Scientist: The target is an MmcQ/YjbR family DNA-binding protein from Actinomycetes, and the binder is a 76-residue minibinder.

Target sequence: MATTEDIRRWAMALPEVGETSHFRFHVPVFQVRGRTFLGMGRDETTAVFCIDEQEANDAAAEDPAVFEAVRRPDARRSFLGLQVRLADVDDERVRELVERAWRQQAPKRLTR

Starting binder, the first reference: MKFKSEKEVAVYIYEQFDKVHEGESAEEALAGIKPFLSKEDFEELVEVAKMDPFYSYLLLYFNEDLVEEIFKAANQ

Modelled complex:
Amino acid sequence: MATTEDIRRWAMALPEVGETSHFRFHVPVFQVRGRTFLGMGRDETTAVFCIDEQEANDAAAEDPAVFEAVRRPDARRSFLGLQVRLADVDDERVRELVERAWRQQAPKRLTR
Amino acid sequence: MKFKSEKEVAVYIYEQFDKVHEGESAEEALAGIKPFLSKEDFEELVEVAKMDPFYSYLLLYFNEDLVEEIFKAANQ
């Protein structure tokens, strides 16, 4: 099971990453150049990753017990991110998601 | 202002975040719910609204307690 410390280590190894915390529950949120690419859930057993919507839909279809494509209510283009239940997924997959989310939000010059 | 449900509160706040991300003042966009929050919570929500869209939306997603508190306060 990937822990918050594992995720922090993987995220902070990427270029230009900073950490801040959420209002009210003070769990880590990771940003690249001020753009958020992942955040921990309140009890740190889940995390939400800013990845491509089609990739999130594919993951949720593959394993809906582990992956959820999170959406805001009553919006047609509502996609927020991919929520992952960390206990039920290999650490390697979580590390891949950290990097994919970073690539999604990073300035293009960092991803070349 | 009045809300029919907790969902309607959440929808309202997401819509105000959209306005802020399009350039409106966070204080002005959120003024309608200021009476239903402590000074501290309102000030923090204003700072949340100023962050990038993914941060703002994610924070609201994880804070259903806030939505419930606003709904209850608005219907007192």

All the structures and binding effects discussed here are computed predictions, not measurements. The first mutant is Y14→I/Y61→M, with one substitution in the binder's helix 1 and one in its helix 4. How does it fare?

Colleague: Computed binding goes down, so the starting design stays the reference. Binder Y14 lies against target R72 and P73, and I14 keeps only P73. Binder Y61 packs on target V70 and Q83 and hydrogen-bonds to Q83, while M61 keeps only V70. Binder K7 also loses P73 and its salt bridge with target D74. New contacts between binder Y57 and target R72 don't make up for this. Methionine can't replace tyrosine's hydroxyl, which may be part of the problem, but the two substitutions aren't separated.

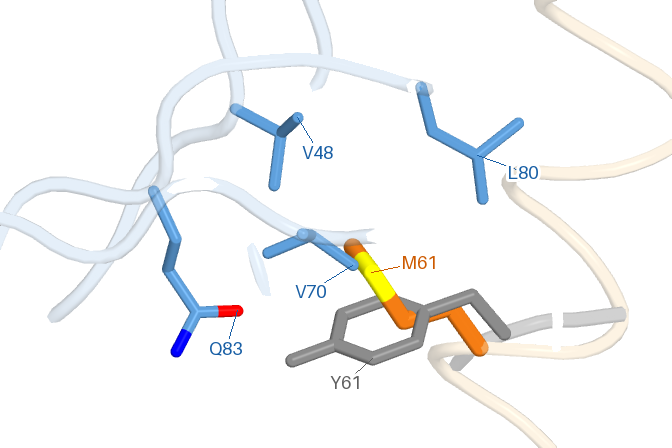
Close-up of Y61→M, with the old side chain in gray, the new one in orange and target residues V48, V70, L80 and Q83 in blue. In every panel, a dashed line is a polar contact in that particular model; a bond that most other predictions lack is treated as absent in the text.

Scientist: Next is L58→S/L66→K, in helices 4 and 5 of the binder.

Colleague: This mutant is predicted to diminish binding severely, and the reference doesn't change. Binder L58 packs on target V48, and L66 sits at the edge, just reaching target R24. With both replaced, the binder is no longer placed confidently on the target, so there are no new contacts to read. Putting small, polar serine where leucine met valine probably hurts, and lysine near an arginine adds like charge. The pair can't tell us which matters more.

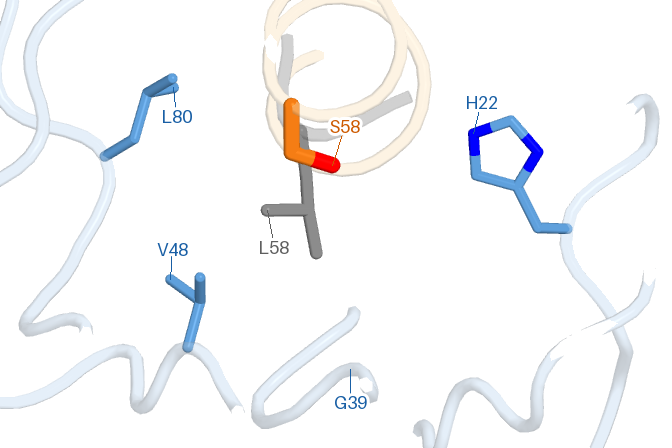
Close-up of L58→S, with target residues H22, G39, V48 and L80.

Scientist: What about L59→A/Y61→H, both in helix 4?

Colleague: The modelled interface improves, and both substitutions carry forward. Binder L59 packs on target H22; the smaller A59 rests on target F23 instead. H61 keeps V70 and the hydrogen bond to Q83, though not the packing on Q83. Around them, binder L45 now packs on F23, Y55 hydrogen-bonds to the backbone of F23, and F62 reaches H22. Perhaps the smaller alanine lets the neighbors settle closer, but the mutant doesn't show which substitution helps.

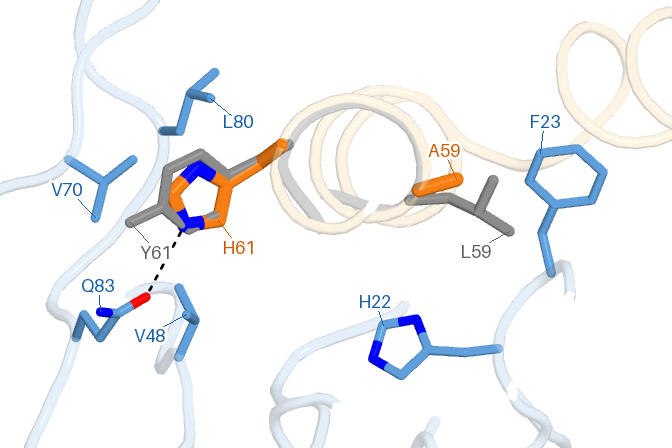
Close-up of L59→A and Y61→H, with target residues H22, F23, V48, V70, L80 and Q83.

Scientist: With A59 and H61 in the reference, the next mutant is V48→M/L58→K, in helices 3 and 4.

Colleague: Predicted affinity decreases sharply, and the reference stands. Binder V48 packs on target F23, and binder L58 now touches both H22 and V48 of the target. Again the model finds no dependable placement for the mutant. A charged lysine in L58's nonpolar surroundings is a likely cause, though V48→M could contribute.

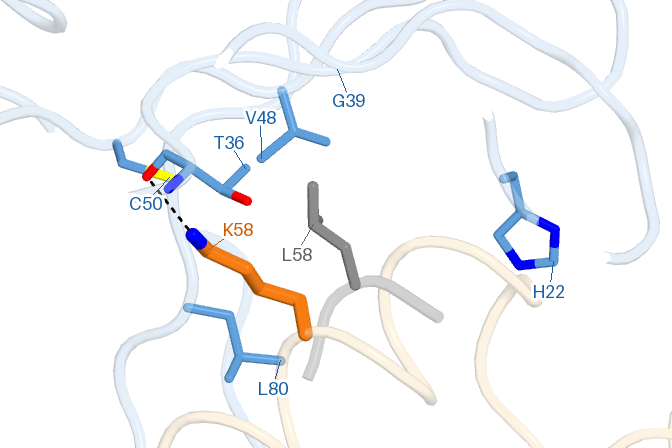
Close-up of L58→K, with target residues H22, T36, G39, V48, C50 and L80.

Scientist: Then E44→K alone, in helix 3, which reverses a charge.

Colleague: Computed binding is essentially unchanged, so the substitution isn't kept. Both E44 and K44 pack on target F23. Neither has a salt bridge in the model, which may be why the charge matters so little. Binder L45 does lose F23, and L58 loses H22, without a visible cost.

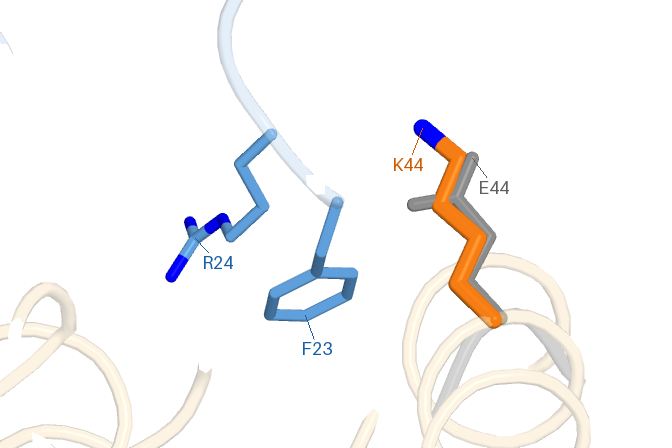
Close-up of E44→K, with target residues F23 and R24.

Scientist: How about D18→W/H61→I, in helices 1 and 4?

Colleague: Computed binding drops by a wide margin, and the reference remains. Binder D18 forms a salt bridge with target R72; W18 has no charge to offer and only grazes R77. I61 gives up V70 and the hydrogen bond to Q83, packing on L80 instead. Both changes remove polar or charged partnerships, a plausible reason for the loss, but their shares are unknown.

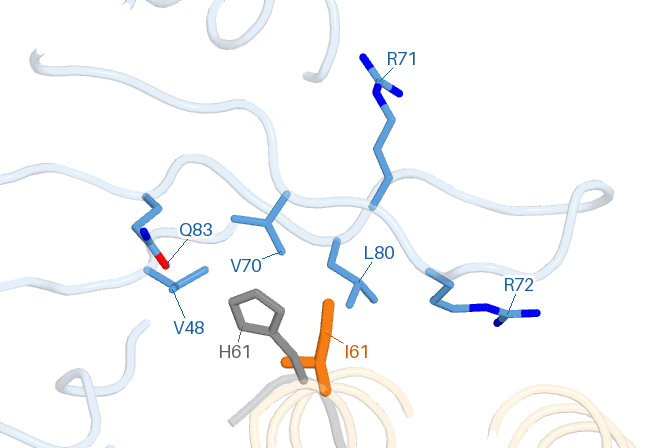
Close-up of H61→I, with target residues V48, V70, R71, R72, L80 and Q83.

Scientist: And D52→Y/F62→N, one in a loop and one in helix 4?

Colleague: The modelled interface deteriorates, so neither is adopted. Binder D52 packs on target R35 and T36 and hydrogen-bonds to Q31, T36 and the backbone of T36. Y52 keeps the packing and gains Q105, but loses those hydrogen bonds. Binder F62 packs on H22, F25, M40, G41 and V48; N62 has only a hydrogen bond to the backbone of M40. Asparagine is smaller and more polar than phenylalanine, so lost packing may contribute, as may the change at D52.

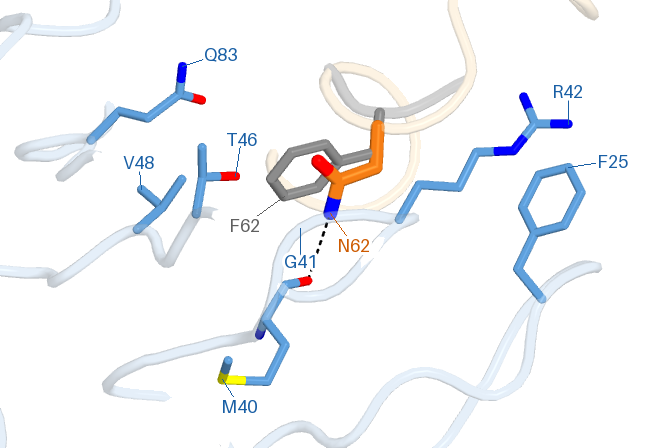
Close-up of F62→N, with target residues F25, M40, G41, R42, T46, V48 and Q83.

Scientist: Now D52→Q by itself.

Colleague: This single substitution is predicted to diminish binding strongly, and D52 stays. Q52 still packs on target R35 and T36 and hydrogen-bonds to T36, but it loses Q31 and the backbone of T36. Glutamine is also longer than aspartate and uncharged, so it may be a poor stand-in here. Several contacts made by binder Y14, L58 and F62 disappear too.

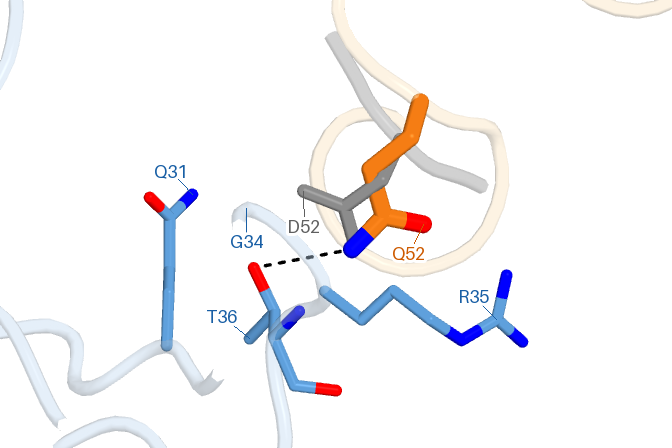
Close-up of D52→Q, with target residues Q31, G34, R35 and T36.

Scientist: E69→M, in helix 5?

Colleague: Predicted affinity holds steady, and the reference keeps E69. The glutamate's salt bridge with target R24 is gone, and M69 hardly meets that arginine. Meanwhile binder N63 gains a hydrogen bond to R24, and F54 packs on target F49. Those gains may offset the lost charge pair.

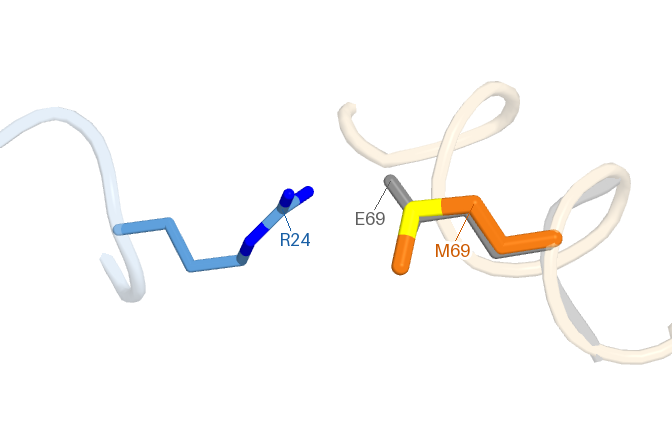
Close-up of E69→M, with target residue R24.

Scientist: Back in the loop, D52→T.

Colleague: Computed binding falls steeply, so this one is dropped as well. T52 only brushes target G34 and T36, and every hydrogen bond D52 made is lost. Threonine is polar but uncharged, so polarity alone seems not to be enough. A new hydrogen bond from binder Y57 to target R72 doesn't rescue the mutant.

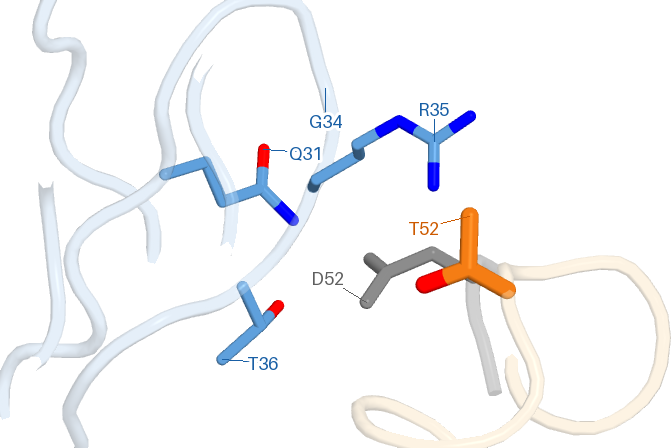
Close-up of D52→T, with target residues Q31, G34, R35 and T36.

Scientist: What does Y57→D do, in helix 4?

Colleague: It is predicted to boost binding, and D57 joins the reference. Binder Y57 packs on target L80. D57 keeps that contact, packs on R72 and forms salt bridges with R72 and R77. An acid facing two arginines is a natural charge match and the likeliest reason for the gain. It comes despite the loss of binder Y14's contact with L80 and D52's hydrogen bond to Q31.

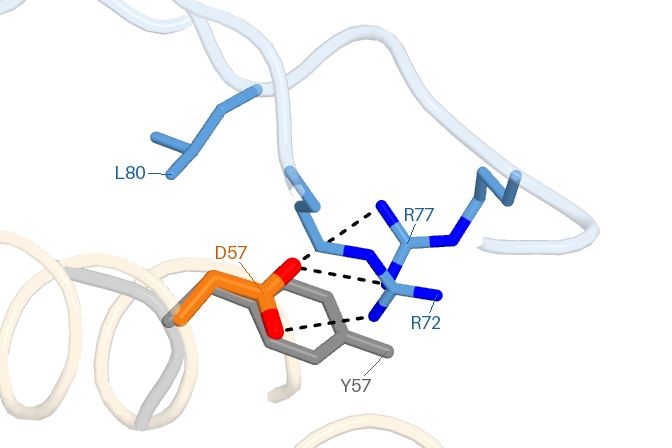
Close-up of Y57→D, with target residues R72, R77 and L80.

Scientist: With D57 in place, how does D18→N/E44→V do?

Colleague: Predicted affinity decreases, and the reference is unchanged. Binder D18 has salt bridges with target R72 and R77, whereas N18 manages only a hydrogen bond to R77. V44 still packs on F23, as E44 did. Losing the negative charge at position 18 is a reasonable suspect, but E44→V isn't tested alone.

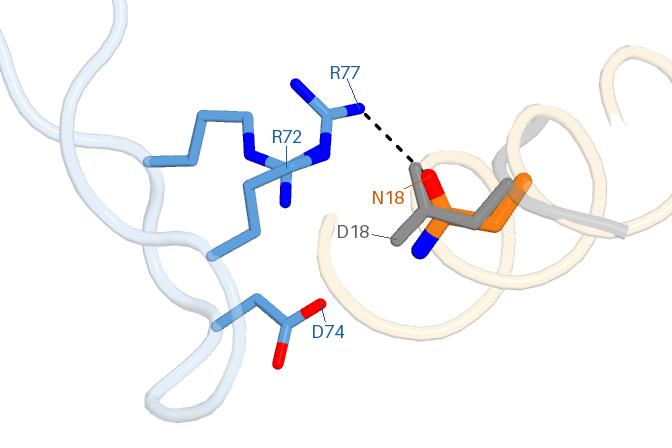
Close-up of D18→N, with target residues R72, D74 and R77.

Scientist: F62→R, in helix 4?

Colleague: Computed binding barely moves, so F62 stays. That is surprising, because R62 keeps only target G41, losing the packing on H22, F25, R42 and V48 and the backbone hydrogen bond to R42. Binder D65 also drops its salt bridge with R24. The one gain, binder F54 packing on L38, hardly seems enough, so the contacts don't explain this result.

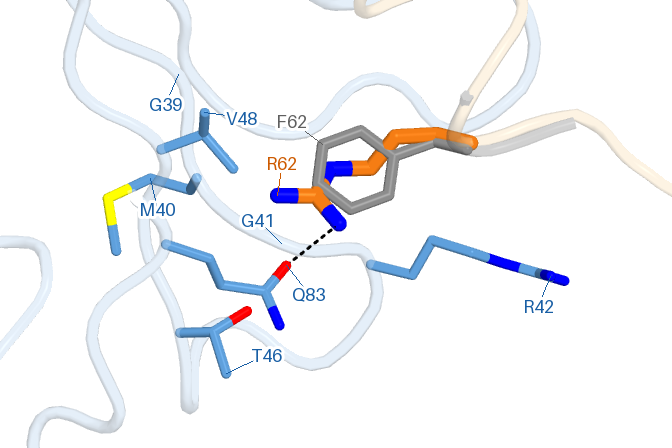
Close-up of F62→R, with target residues G39, M40, G41, R42, T46, V48 and Q83.

Scientist: Next is H61→Y, which puts the original tyrosine back.

Colleague: The modelled interface improves, and Y61 is carried forward. H61 packs on target V70 and L80; Y61 keeps both and adds packing and a hydrogen bond with Q83. Tyrosine's larger ring with a polar hydroxyl may suit this mixed surface better. Binder Y55 also gains H22, and N63 a hydrogen bond to the backbone of F23, while D65 loses its salt bridge with R24.

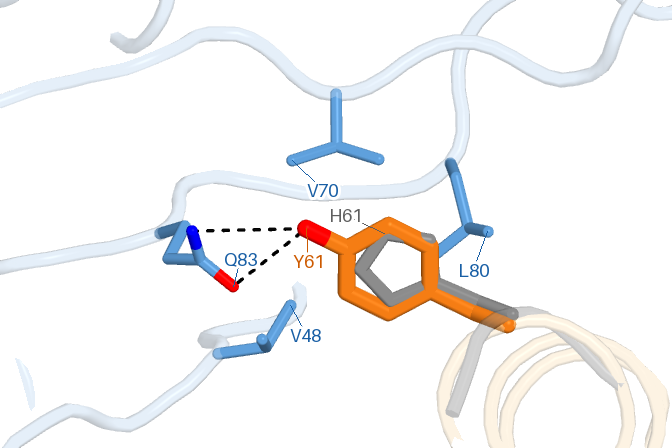
Close-up of H61→Y, with target residues V48, V70, L80 and Q83.

Scientist: F54→Y adds just a hydroxyl in helix 4. What happens?

Colleague: Computed binding goes down, and F54 remains. Binder F54 packs on target T36, F37, L38, V48, F49, C50 and L80. Y54 keeps only T36 and C50 and picks up Q105. The added polar group probably sits poorly in such a nonpolar pocket. Elsewhere, binder D18 loses its salt bridge with R77.

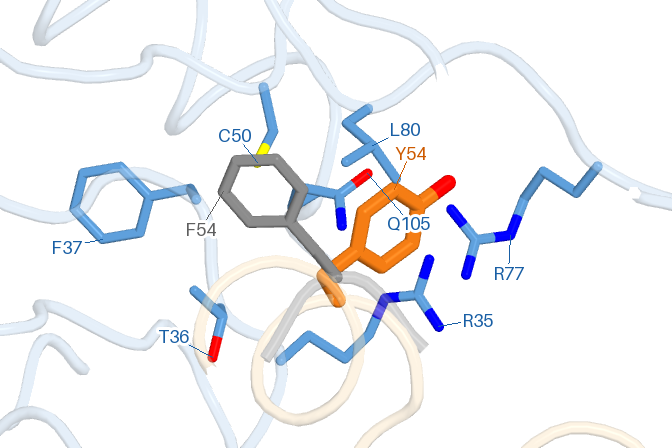
Close-up of F54→Y, with target residues R35, T36, F37, C50, R77, L80 and Q105.

Scientist: And K7→D/Y55→L, in helices 1 and 4?

Colleague: This mutant is predicted to diminish binding, so neither substitution is kept. Binder K7 packs on target P73 and pairs with D74; D7 has no steady partner, and its negative charge would be expected to repel D74. L55 still packs on V29 and adds T36, but loses H22 and the hydrogen bonds to the backbones of S21 and F23. Either change could account for the drop.

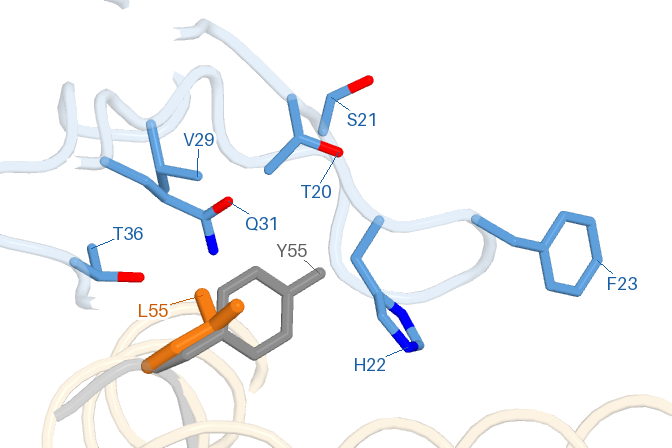
Close-up of Y55→L, with target residues T20, S21, H22, F23, V29, Q31 and T36.

Scientist: Which design is best overall?

Colleague: The reference that came out of H61→Y. It differs from the starting design by Y57→D and L59→A, since position 61 is back to tyrosine. Its computed binding is far better than the start's, and its interface is modelled with confidence.

Final binder: MKFKSEKEVAVYIYEQFDKVHEGESAEEALAGIKPFLSKEDFEELVEVAKMDPFYSDLALYFNEDLVEEIFKAANQ

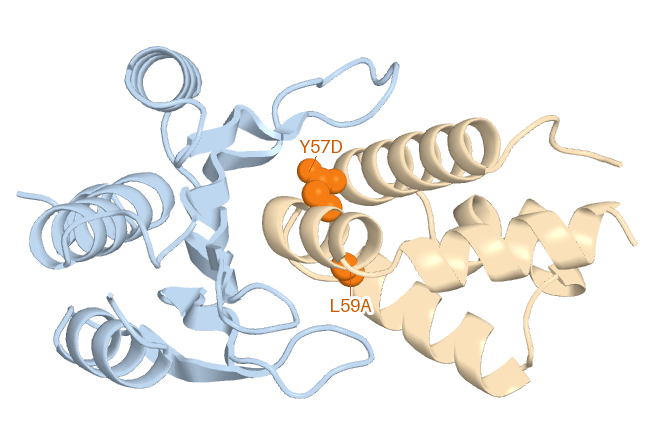
The whole final complex, with the target in pale blue, the binder in pale orange and the side chains that differ from the start as orange spheres.

Scientist: So what does this target want from a binder?

Colleague: The predictions favor a nonpolar core from helix 4, ringed by well-placed charges. At the core, F54 should stay a plain aromatic, as even an added hydroxyl costs predicted affinity. L58 appears to need a greasy side chain: both mutants with a polar or charged residue there collapse, though each carries a second substitution. Position 61 favors tyrosine, which packs on V70 and L80 and reaches Q83; histidine alone is weaker, and methionine and isoleucine appear only in losing pairs.

Around the core, acids suit the target's arginines. D57 is the clearest case, meeting R72 and R77. D18 faces the same two, and both mutants that remove its charge do worse, though never on their own. At D52, keep the aspartate beside R35 and T36: glutamine and threonine each fail alone, and tyrosine fails in a pair. On the other side, K7 suits D74, and Y55 suits the strand around S21 and F23, but those two were changed only together.

Some positions look more forgiving. E44→K and E69→M change little, and so does F62→R, for reasons the model leaves unclear. Alanine at 59 belongs to the best design, but its own share of the gain was never isolated. Above all, the predictions advise against placing polar groups in the nonpolar core or giving up the acids that face R72 and R77.